The binder covers a mostly helical face of the bacterial DnaJ-class chaperone CbpA. One helix presents a row of lysines and arginines and runs into a loop, while a neighbouring helix adds a tryptophan and some acidic side chains.

Target sequence: MELKDYYAIMGVKPTDDLKTIKTAYRRLARKYHPDVSKEPDAEARFKEVAEAWEVLSDEQRRADKC

Starting antibody Fv: VH: EVQLEESGPELVRPGTSVKISCKASGYTFTDDGIGWVKQRPGHGFEWIGDINTSEGYITNNEKFRGKAILTADTSSSTAYMQLSSLTSEDSAVYFCARDDDEYDGYDYWGQGTSVTVSS VL: DIVLTQAAFSNPVTLGASASISCRSSKSSDDIRDFQLLYWYLQKPGQSPQLLIYQDSDRFSGAPDRFSGSGSGTDFTLRISRVEAEDVGVYYCAQRGVLGTTFGGGTKLEIK

Modelled complex:
Amino acid sequence: MELKDYYAIMGVKPTDDLKTIKTAYRRLARKYHPDVSKEPDAEARFKEVAEAWEVLSDEQRRADKC
Amino acid sequence: EVQLEESGPELVRPGTSVKISCKASGYTFTDDGIGWVKQRPGHGFEWIGDINTSEGYITNNEKFRGKAILTADTSSSTAYMQLSSLTSEDSAVYFCARDDDEYDGYDYWGQGTSVTVSS
Amino acid sequence: DIVLTQAAFSNPVTLGASASISCRSSKSSDDIRDFQLLYWYLQKPGQSPQLLIYQDSDRFSGAPDRFSGSGSGTDFTLRISRVEAEDVGVYYCAQRGVLGTTFGGGTKLEIK
Repeated sequence: MELKDYYAIMGVKPTDDLKTIKTAYRRLARKYHPDVSKEPDAEARFKEVAEAWEVLSDEQRRADKC
Repeated sequence: EVQLEESGPELVRPGTSVKISCKASGYTFTDDGIGWVKQRPGHGFEWIGDINTSEGYITNNEKFRGKAILTADTSSSTAYMQLSSLTSEDSAVYFCARDDDEYDGYDYWGQGTSVTVSS
Repeated sequence: DIVLTQAAFSNPVTLGASASISCRSSKSSDDIRDFQLLYWYLQKPGQSPQLLIYQDSDRFSGAPDRFSGSGSGTDFTLRISRVEAEDVGVYYCAQRGVLGTTFGGGTKLEIK
């Protein structure tokens, strides 16, 4: 999966800073959390959002060093 | 200016229910969530739960599951918390607070609603 | 369960001096999927809490610039430079993860 697909999963832009991406992750994670969500696809969406966050948090960290 | 106006004090009997309102103004109600917090002397603050005002999903503290029911009415920009099966342990000040997307936390708080459960 | 530990009282300070308030968390931020963020609130006598510091160290736009937050992991500090009489109240740290918020027991600022 390409990096631009991860940004779309998170509903954020590649130009957004790490704080914005963190906040977007936590809101999506709350929405789809398996202990809370009533959405039928919650578990799949939660895994998708968590994977996107793990990838983008590393890429964003490397970008911030430049 | 952002304001959260809570309903007035409640004096109620054990075993009954109470519904607290939190009317928001000064911002677009559906842009941010509403959280609810309990304060008792000697017990500090306890988080009750948060509601997303646009989509309606709720994150509850397990301790308050079944005790507190959170709702929101976007047409009146008002959030509600209903407390059921009241006991003396429910006597407290209850705050609503705006759960701000940017800060990912509570930035503005209501004035608090005192609930006294007389026995 | 997360526990935030604060001393019940600050060291007494004179007006115009600096004060520091500590908060220790029982949960470190080593889980990337449930990272924790720390907040500081002031509750003045008879008032609602007001936000001072969000996300560990960022000052809320409505808070005076003499408030600053520092720390990471499990140990956090709120610093108040040039303490004023209106700073009297109880200072709470709060920690938020994905599924909830925990509050410290509060530290009352003492002015001597």

All structures and outcomes here come from comparing computed interfaces, not from measurement. Numbering is sequential along each chain. Binder residues are marked heavy or light, and unmarked residues are the target's.

At the start, the light chain's CDR-L1 lies across K22, Y25, R26 and W53, and its CDR-L3 meets R26 through H33. The heavy chain's CDR-H3 aspartates pair with R26, R27 and R30.

## Variant 1

In terms of predicted binding, light R33S, L37F and Y54K together are a large step backward from the starting design. Light R33 in CDR-L1 packs on A50 and forms a salt bridge with E54, and serine does neither. Light F37 trades R26 for K19 and K22, while the framework lysine finds no steady partner. The lost bridge is a plausible cause, though it is not isolated here.

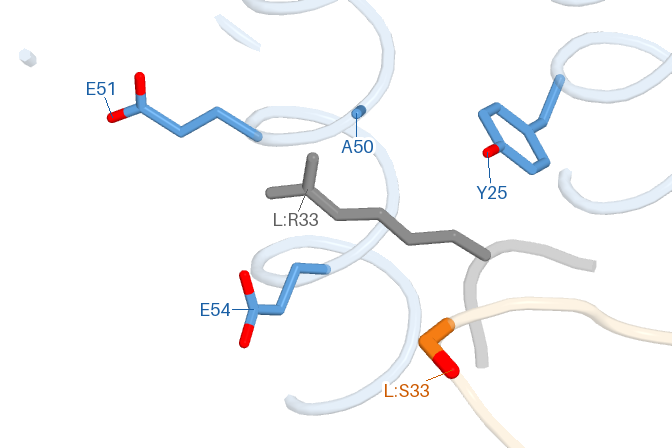
Light R33S near Y25, A50 and E54, with the old side chain gray, the new one orange and target residues blue. Throughout, dashed lines are the polar contacts of just the one model drawn; some don't hold up in repeat predictions, and the text doesn't count them.

## Variant 2

Swapped into the running best, heavy D104T and light V98E sharply impair predicted binding. The model cannot place this variant reliably, so only the old contacts offer clues. Heavy D104 in CDR-H3 bridges R26 and R30, which threonine cannot do, and light V98 in CDR-L3 rests on A29 and R30, where a carboxylate may fit poorly.

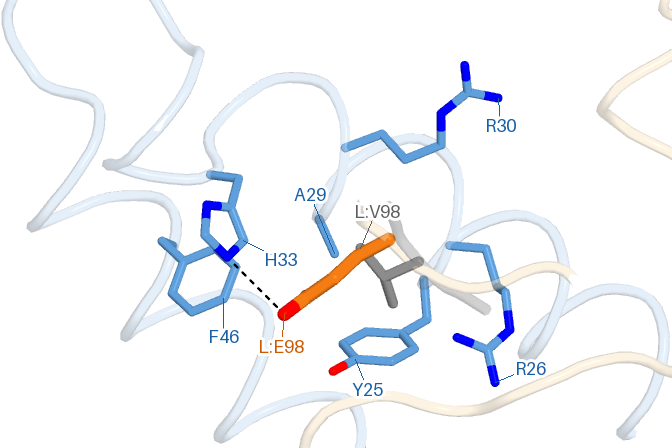
Light V98E with Y25, R26, A29 and R30 around it.

## Variant 3

With light R33N alone, the binder is predicted to be far weaker than the running best. Asparagine keeps the backbone hydrogen bond to Y25 but loses A50 and E54. In this version of the loop, arginine's reach and charge appear to matter.

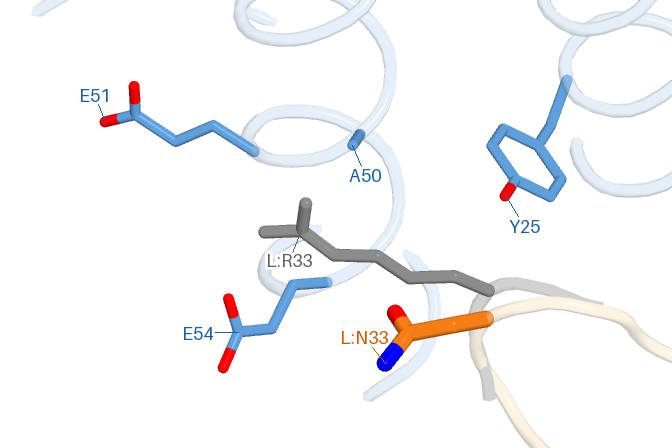
Light R33N near Y25, A50 and E54.

## Variant 4

The light D58N variant, modelled with the target, looks like a much weaker binder. This CDR-L2 aspartate forms a salt bridge with K19, whereas asparagine makes no lasting contact. The two are nearly the same shape, which points to the charge.

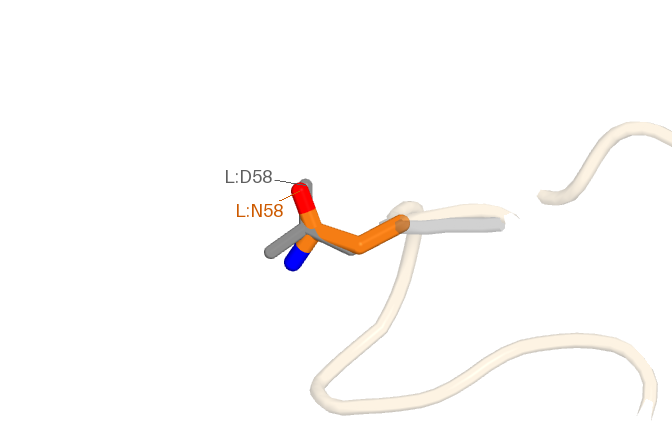
Light D58N, with the old binder laid onto the new pose and no target residue close enough to draw.

## Variant 5

Heavy E55Q and D104N with light R33Y are a major setback for predicted binding. No trustworthy pose emerges. The original residues bridge K31, R26 and R30, and E54, respectively, and every replacement is neutral, so lost charge pairing is a reasonable guess.

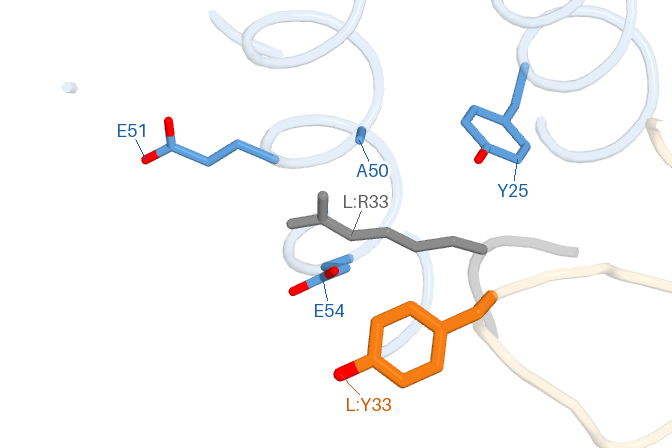
Light R33Y near Y25, A50 and E54, with the variant laid onto the earlier design's pose.

## Variant 6

Introducing heavy I58V with light D58Y and G97S greatly impairs predicted binding, and the pose is again uncertain. Heavy I58 only grazes V36, while light G97 bonds to R30 through its backbone. Tyrosine cannot form the K19 salt bridge, which could be enough, judging by variant 4.

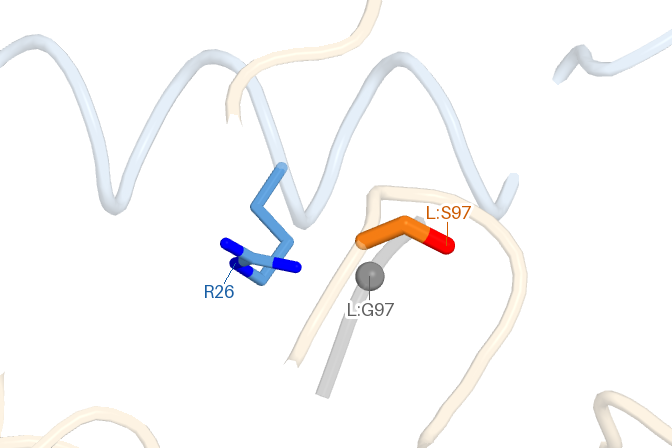
Light G97S beside R26.

## Variant 7

Light S29T, F35P and Q36S give a stronger predicted binder than the running best. In CDR-L1, light P35 keeps the phenylalanine's packing on K22, Y25 and W53 and its backbone bond to R26. Light T29 and S36 each add a backbone hydrogen bond to K22, and light D30 gains a salt bridge to it, although the heavy chain lets go of K31.

Proline and a smaller neighbour may shape the loop to gather around K22. All three mutations carry forward.

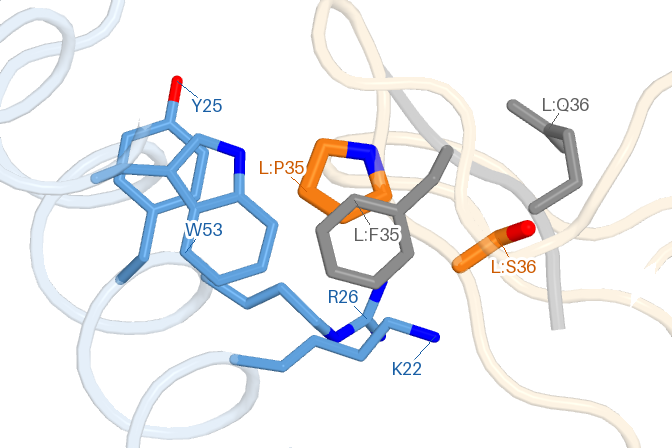
Light F35P and Q36S against K22, Y25, R26 and W53.

## Variant 8

Modelled on the new running best, light L37F appears to bind more strongly. Leucine packs on K22 and R26, and phenylalanine reaches K19 too, probably because a broad ring lies well along the hydrocarbon stems of these side chains. Light Q55 and S57 also gain hydrogen bonds to T23 and K19, respectively.

The mutation is kept. Its presence in variant 1 shows how a combination can conceal a useful change, or how much the surrounding loop may matter.

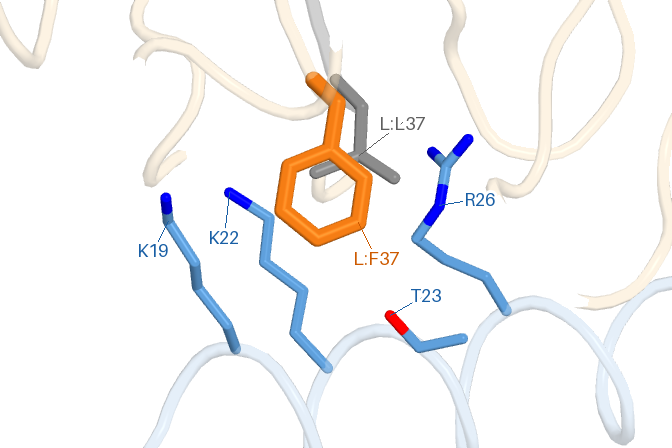
Light L37F among K19, K22, T23 and R26.

## Variant 9

For predicted binding, heavy S54G with light P35F and S36Q is a large step backward. Heavy position 54 has no steady contact either way. Restoring the two original light residues removes the K22 bonds from light positions 29 and 36, and light F37 loses K19. The heavy chain regains K31, which suggests that site is worth less than the grip around K22.

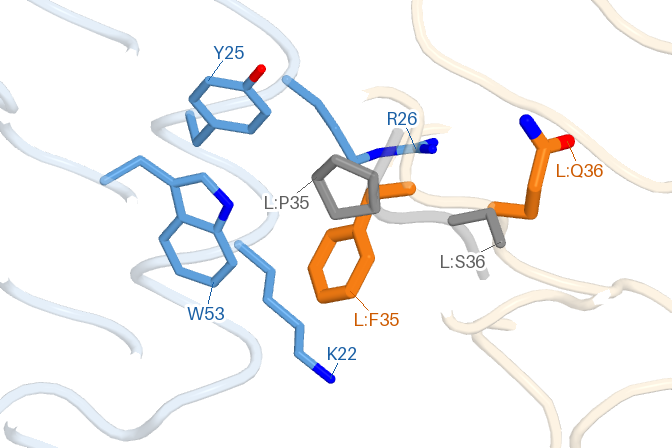
Light P35F and S36Q against K22, Y25, R26 and W53.

## Variant 10

Light R33L and V98I leave predicted binding about where it was. By now light R33 only brushes Y25, as does leucine, which probably explains why a once sensitive position tolerates change. Isoleucine adds packing on Y25 and R30 without a clear net benefit. Neither mutation is kept.

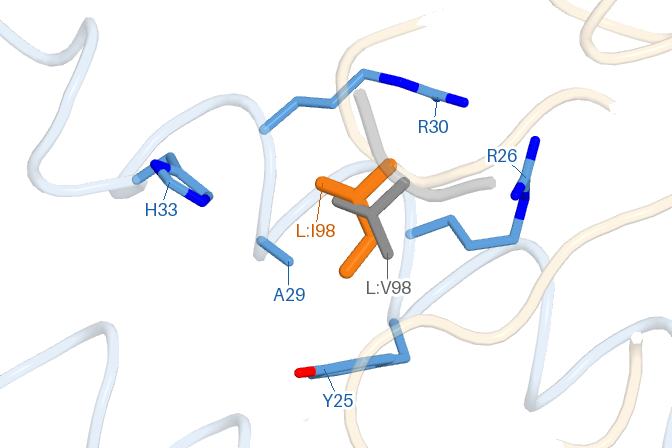
Light V98I beside Y25, A29 and R30.

## Variant 11

With heavy Y57T and light I32N, the binder is predicted to be stronger than the running best. Light I32 packs on W53 and E54. Asparagine retains the W53 packing and backbone bond, and adds hydrogen bonds to E54, S57 and R61. An amide both donates and accepts, which suits this mixed polar patch.

In CDR-H2, heavy T57 packs on K38, where tyrosine only skimmed K31 and V36. Either mutation could contribute, and both carry forward.

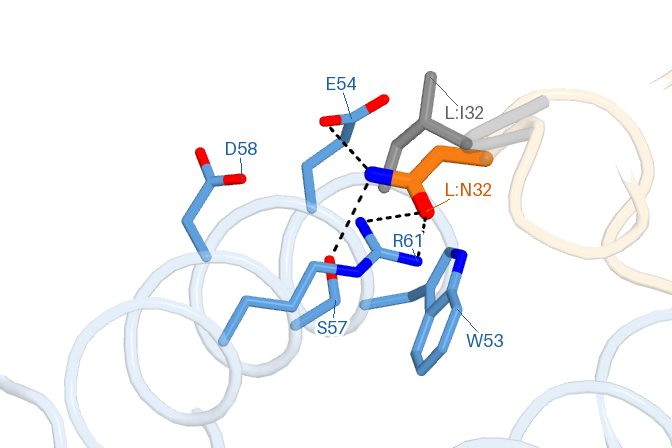
Light I32N beside W53, E54, S57 and R61.

## Variant 12

The variant combining heavy D104W with light P35G and G97F seems no different as a binder in the model. Tryptophan loses the R26 and R30 bridges, and glycine loses the proline's packing, while both light positions keep their backbone bonds to R26. Heavy D101 shifts from R27 to R30 and heavy Y103 picks up T23, but the contacts do not fully explain the tie. The running best stays.

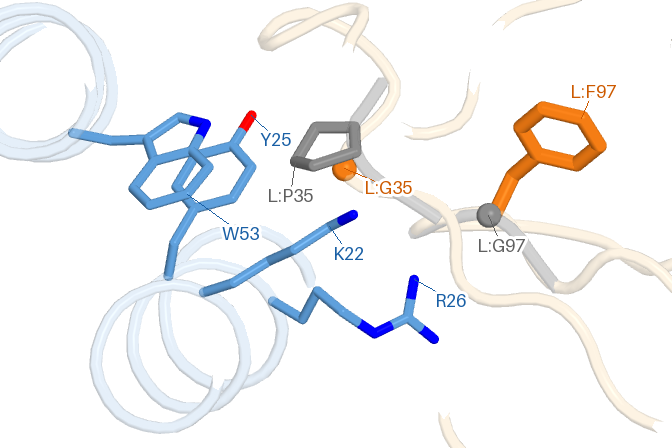
Light P35G and G97F near K22, Y25, R26 and W53.

## Variant 13

Heavy T57E and I58V with light F37Y are neither a gain nor a loss in predicted binding. Tyrosine preserves the ring's packing and adds hydrogen bonds to T23 and the backbone of K19. Heavy E57 loosens the K38 contact, and heavy position 58 remains marginal. These effects may cancel or all be small, and nothing is kept.

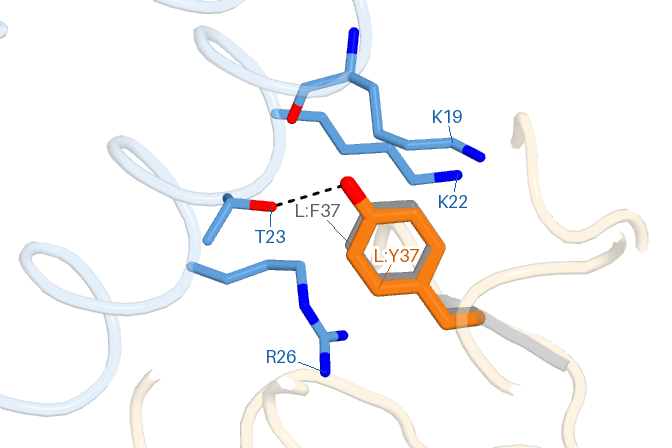
Light F37Y among K19, K22, T23 and R26.

## Variant 14

Swapping in heavy D101E with light N32D and P35E impairs predicted binding. Heavy E101 still bridges R27, and light E35 gains a bridge to K22. Light D32, however, loses all the asparagine's steady contacts. Aspartate has no side-chain hydrogen to donate and may be repelled by E54, making it the likeliest cause.

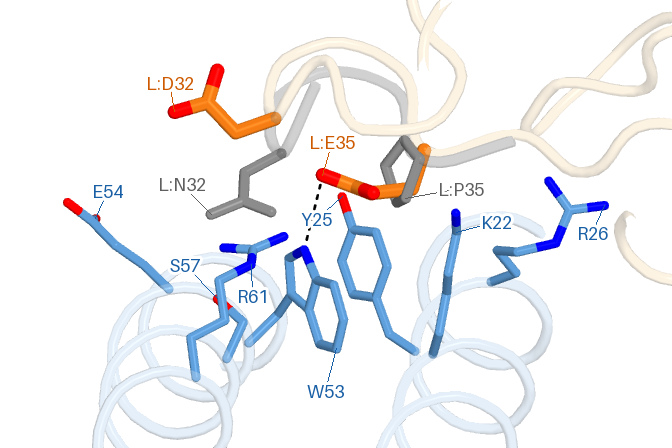
Light P35E and N32D near K22, W53, E54, S57 and R61.

## Variant 15

Heavy D104S with light F37T and L99T gives a far weaker predicted binder. Serine drops the R26 and R30 bridges, light T37 is too small to span K19, K22 and R26, and light T99 keeps H33 but loses V36. Since variant 12 tolerated losing the same bridges, the missing packing may account for much of this.

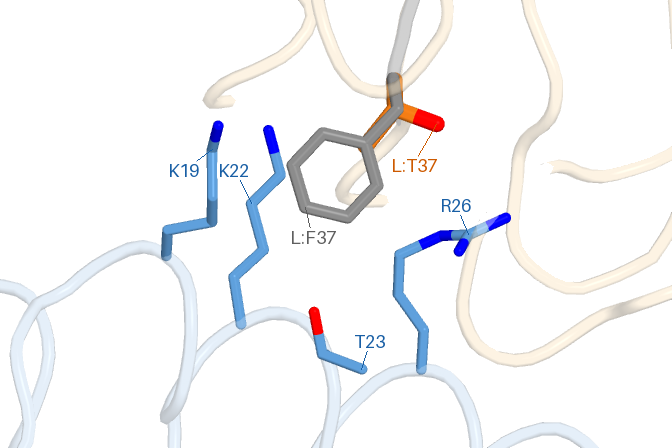
Light F37T among K19, K22, T23 and R26.

## Variant 16

Modelled with the target, light R96W looks like a weaker binder. This CDR-L3 arginine sits close to R26 and R30, so removing its charge might seem helpful. Tryptophan keeps the backbone bond to R26, but light N32 loses its bonds to E54 and S57. The arginine may help position the loops.

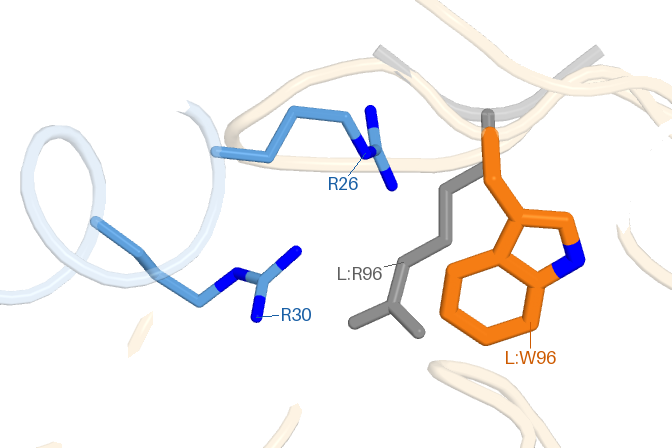
Light R96W beside R26 and R30.

## Variant 17

Light S36D and R96K are a step backward in predicted binding. Both keep their backbone bonds, to K22 and R26 respectively, yet light D30 loses K22 and R61, and light N32 stops packing on W53. As with tryptophan, replacing light R96 coincides with a disturbed CDR-L1, although the new aspartate could also be responsible.

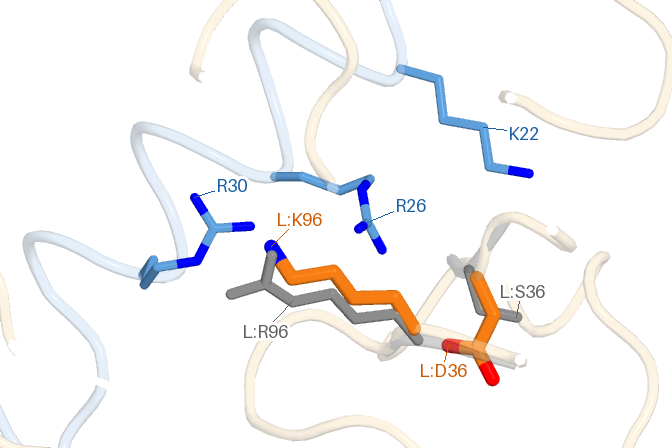
Light R96K and S36D near K22, R26 and R30.

## Variant 18

Heavy D101G and light D30Y reduce predicted binding relative to the running best. Glycine gives up the salt bridge and backbone bond to R27. Tyrosine exchanges the K22 bridge and R61 bond for packing on L18. That nonpolar contact seems a poor trade for two charge pairs, though their shares cannot be separated.

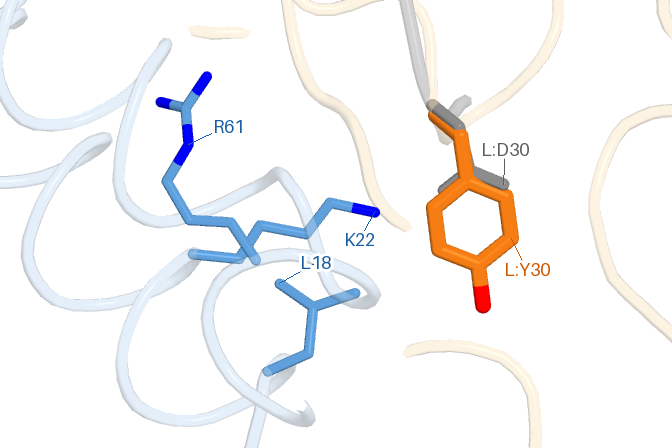
Light D30Y near L18, K22 and R61.

## The resulting design

The best design overall is variant 11, carrying heavy Y57T and light S29T, I32N, F35P, Q36S and L37F. Its interface is modelled with confidence, and it is predicted to bind far better than the start.

Final sequence: VH: EVQLEESGPELVRPGTSVKISCKASGYTFTDDGIGWVKQRPGHGFEWIGDINTSEGTITNNEKFRGKAILTADTSSSTAYMQLSSLTSEDSAVYFCARDDDEYDGYDYWGQGTSVTVSS VL: DIVLTQAAFSNPVTLGASASISCRSSKSTDDNRDPSFLYWYLQKPGQSPQLLIYQDSDRFSGAPDRFSGSGSGTDFTLRISRVEAEDVGVYYCAQRGVLGTTFGGGTKLEIK

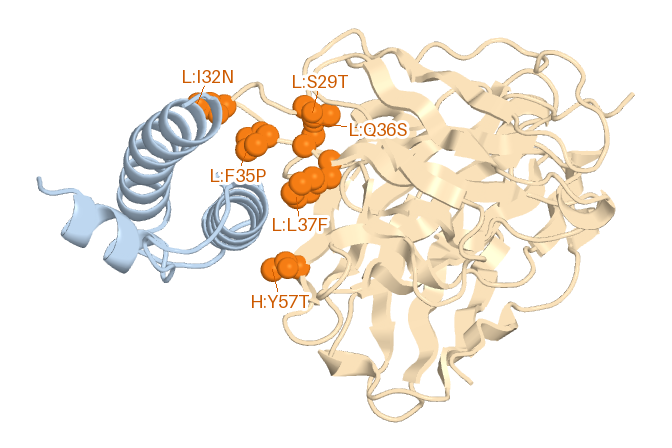
The whole final complex, with the target pale blue, the binder pale orange and side chains that differ from the start as orange spheres.

## What this target wants

The predictions favor a light chain that grips the basic helix by shape as well as charge. An aromatic ring at light 37 covers K19, K22 and R26. Light P35 and S36, as a pair, support packing on Y25 and W53 and backbone bonding to K22 and R26. Light N32 supplies an amide for E54, S57 and R61, while nonpolar light V98 and L99 cover A29, H33 and V36.

Acids are favored where they have a definite partner: light D58 with K19, the clearest case, then light D30 with K22 and heavy D101 with R27. Heavy D104 pairs with R26 and R30, but one combination does without it.

The predictions argue against adding acids indiscriminately, especially at light 32, against shrinking light 37, and against replacing light R96 just because it sits near like charges. Light R33 appears important only while it reaches E54, so recheck each contact whenever its loop changes.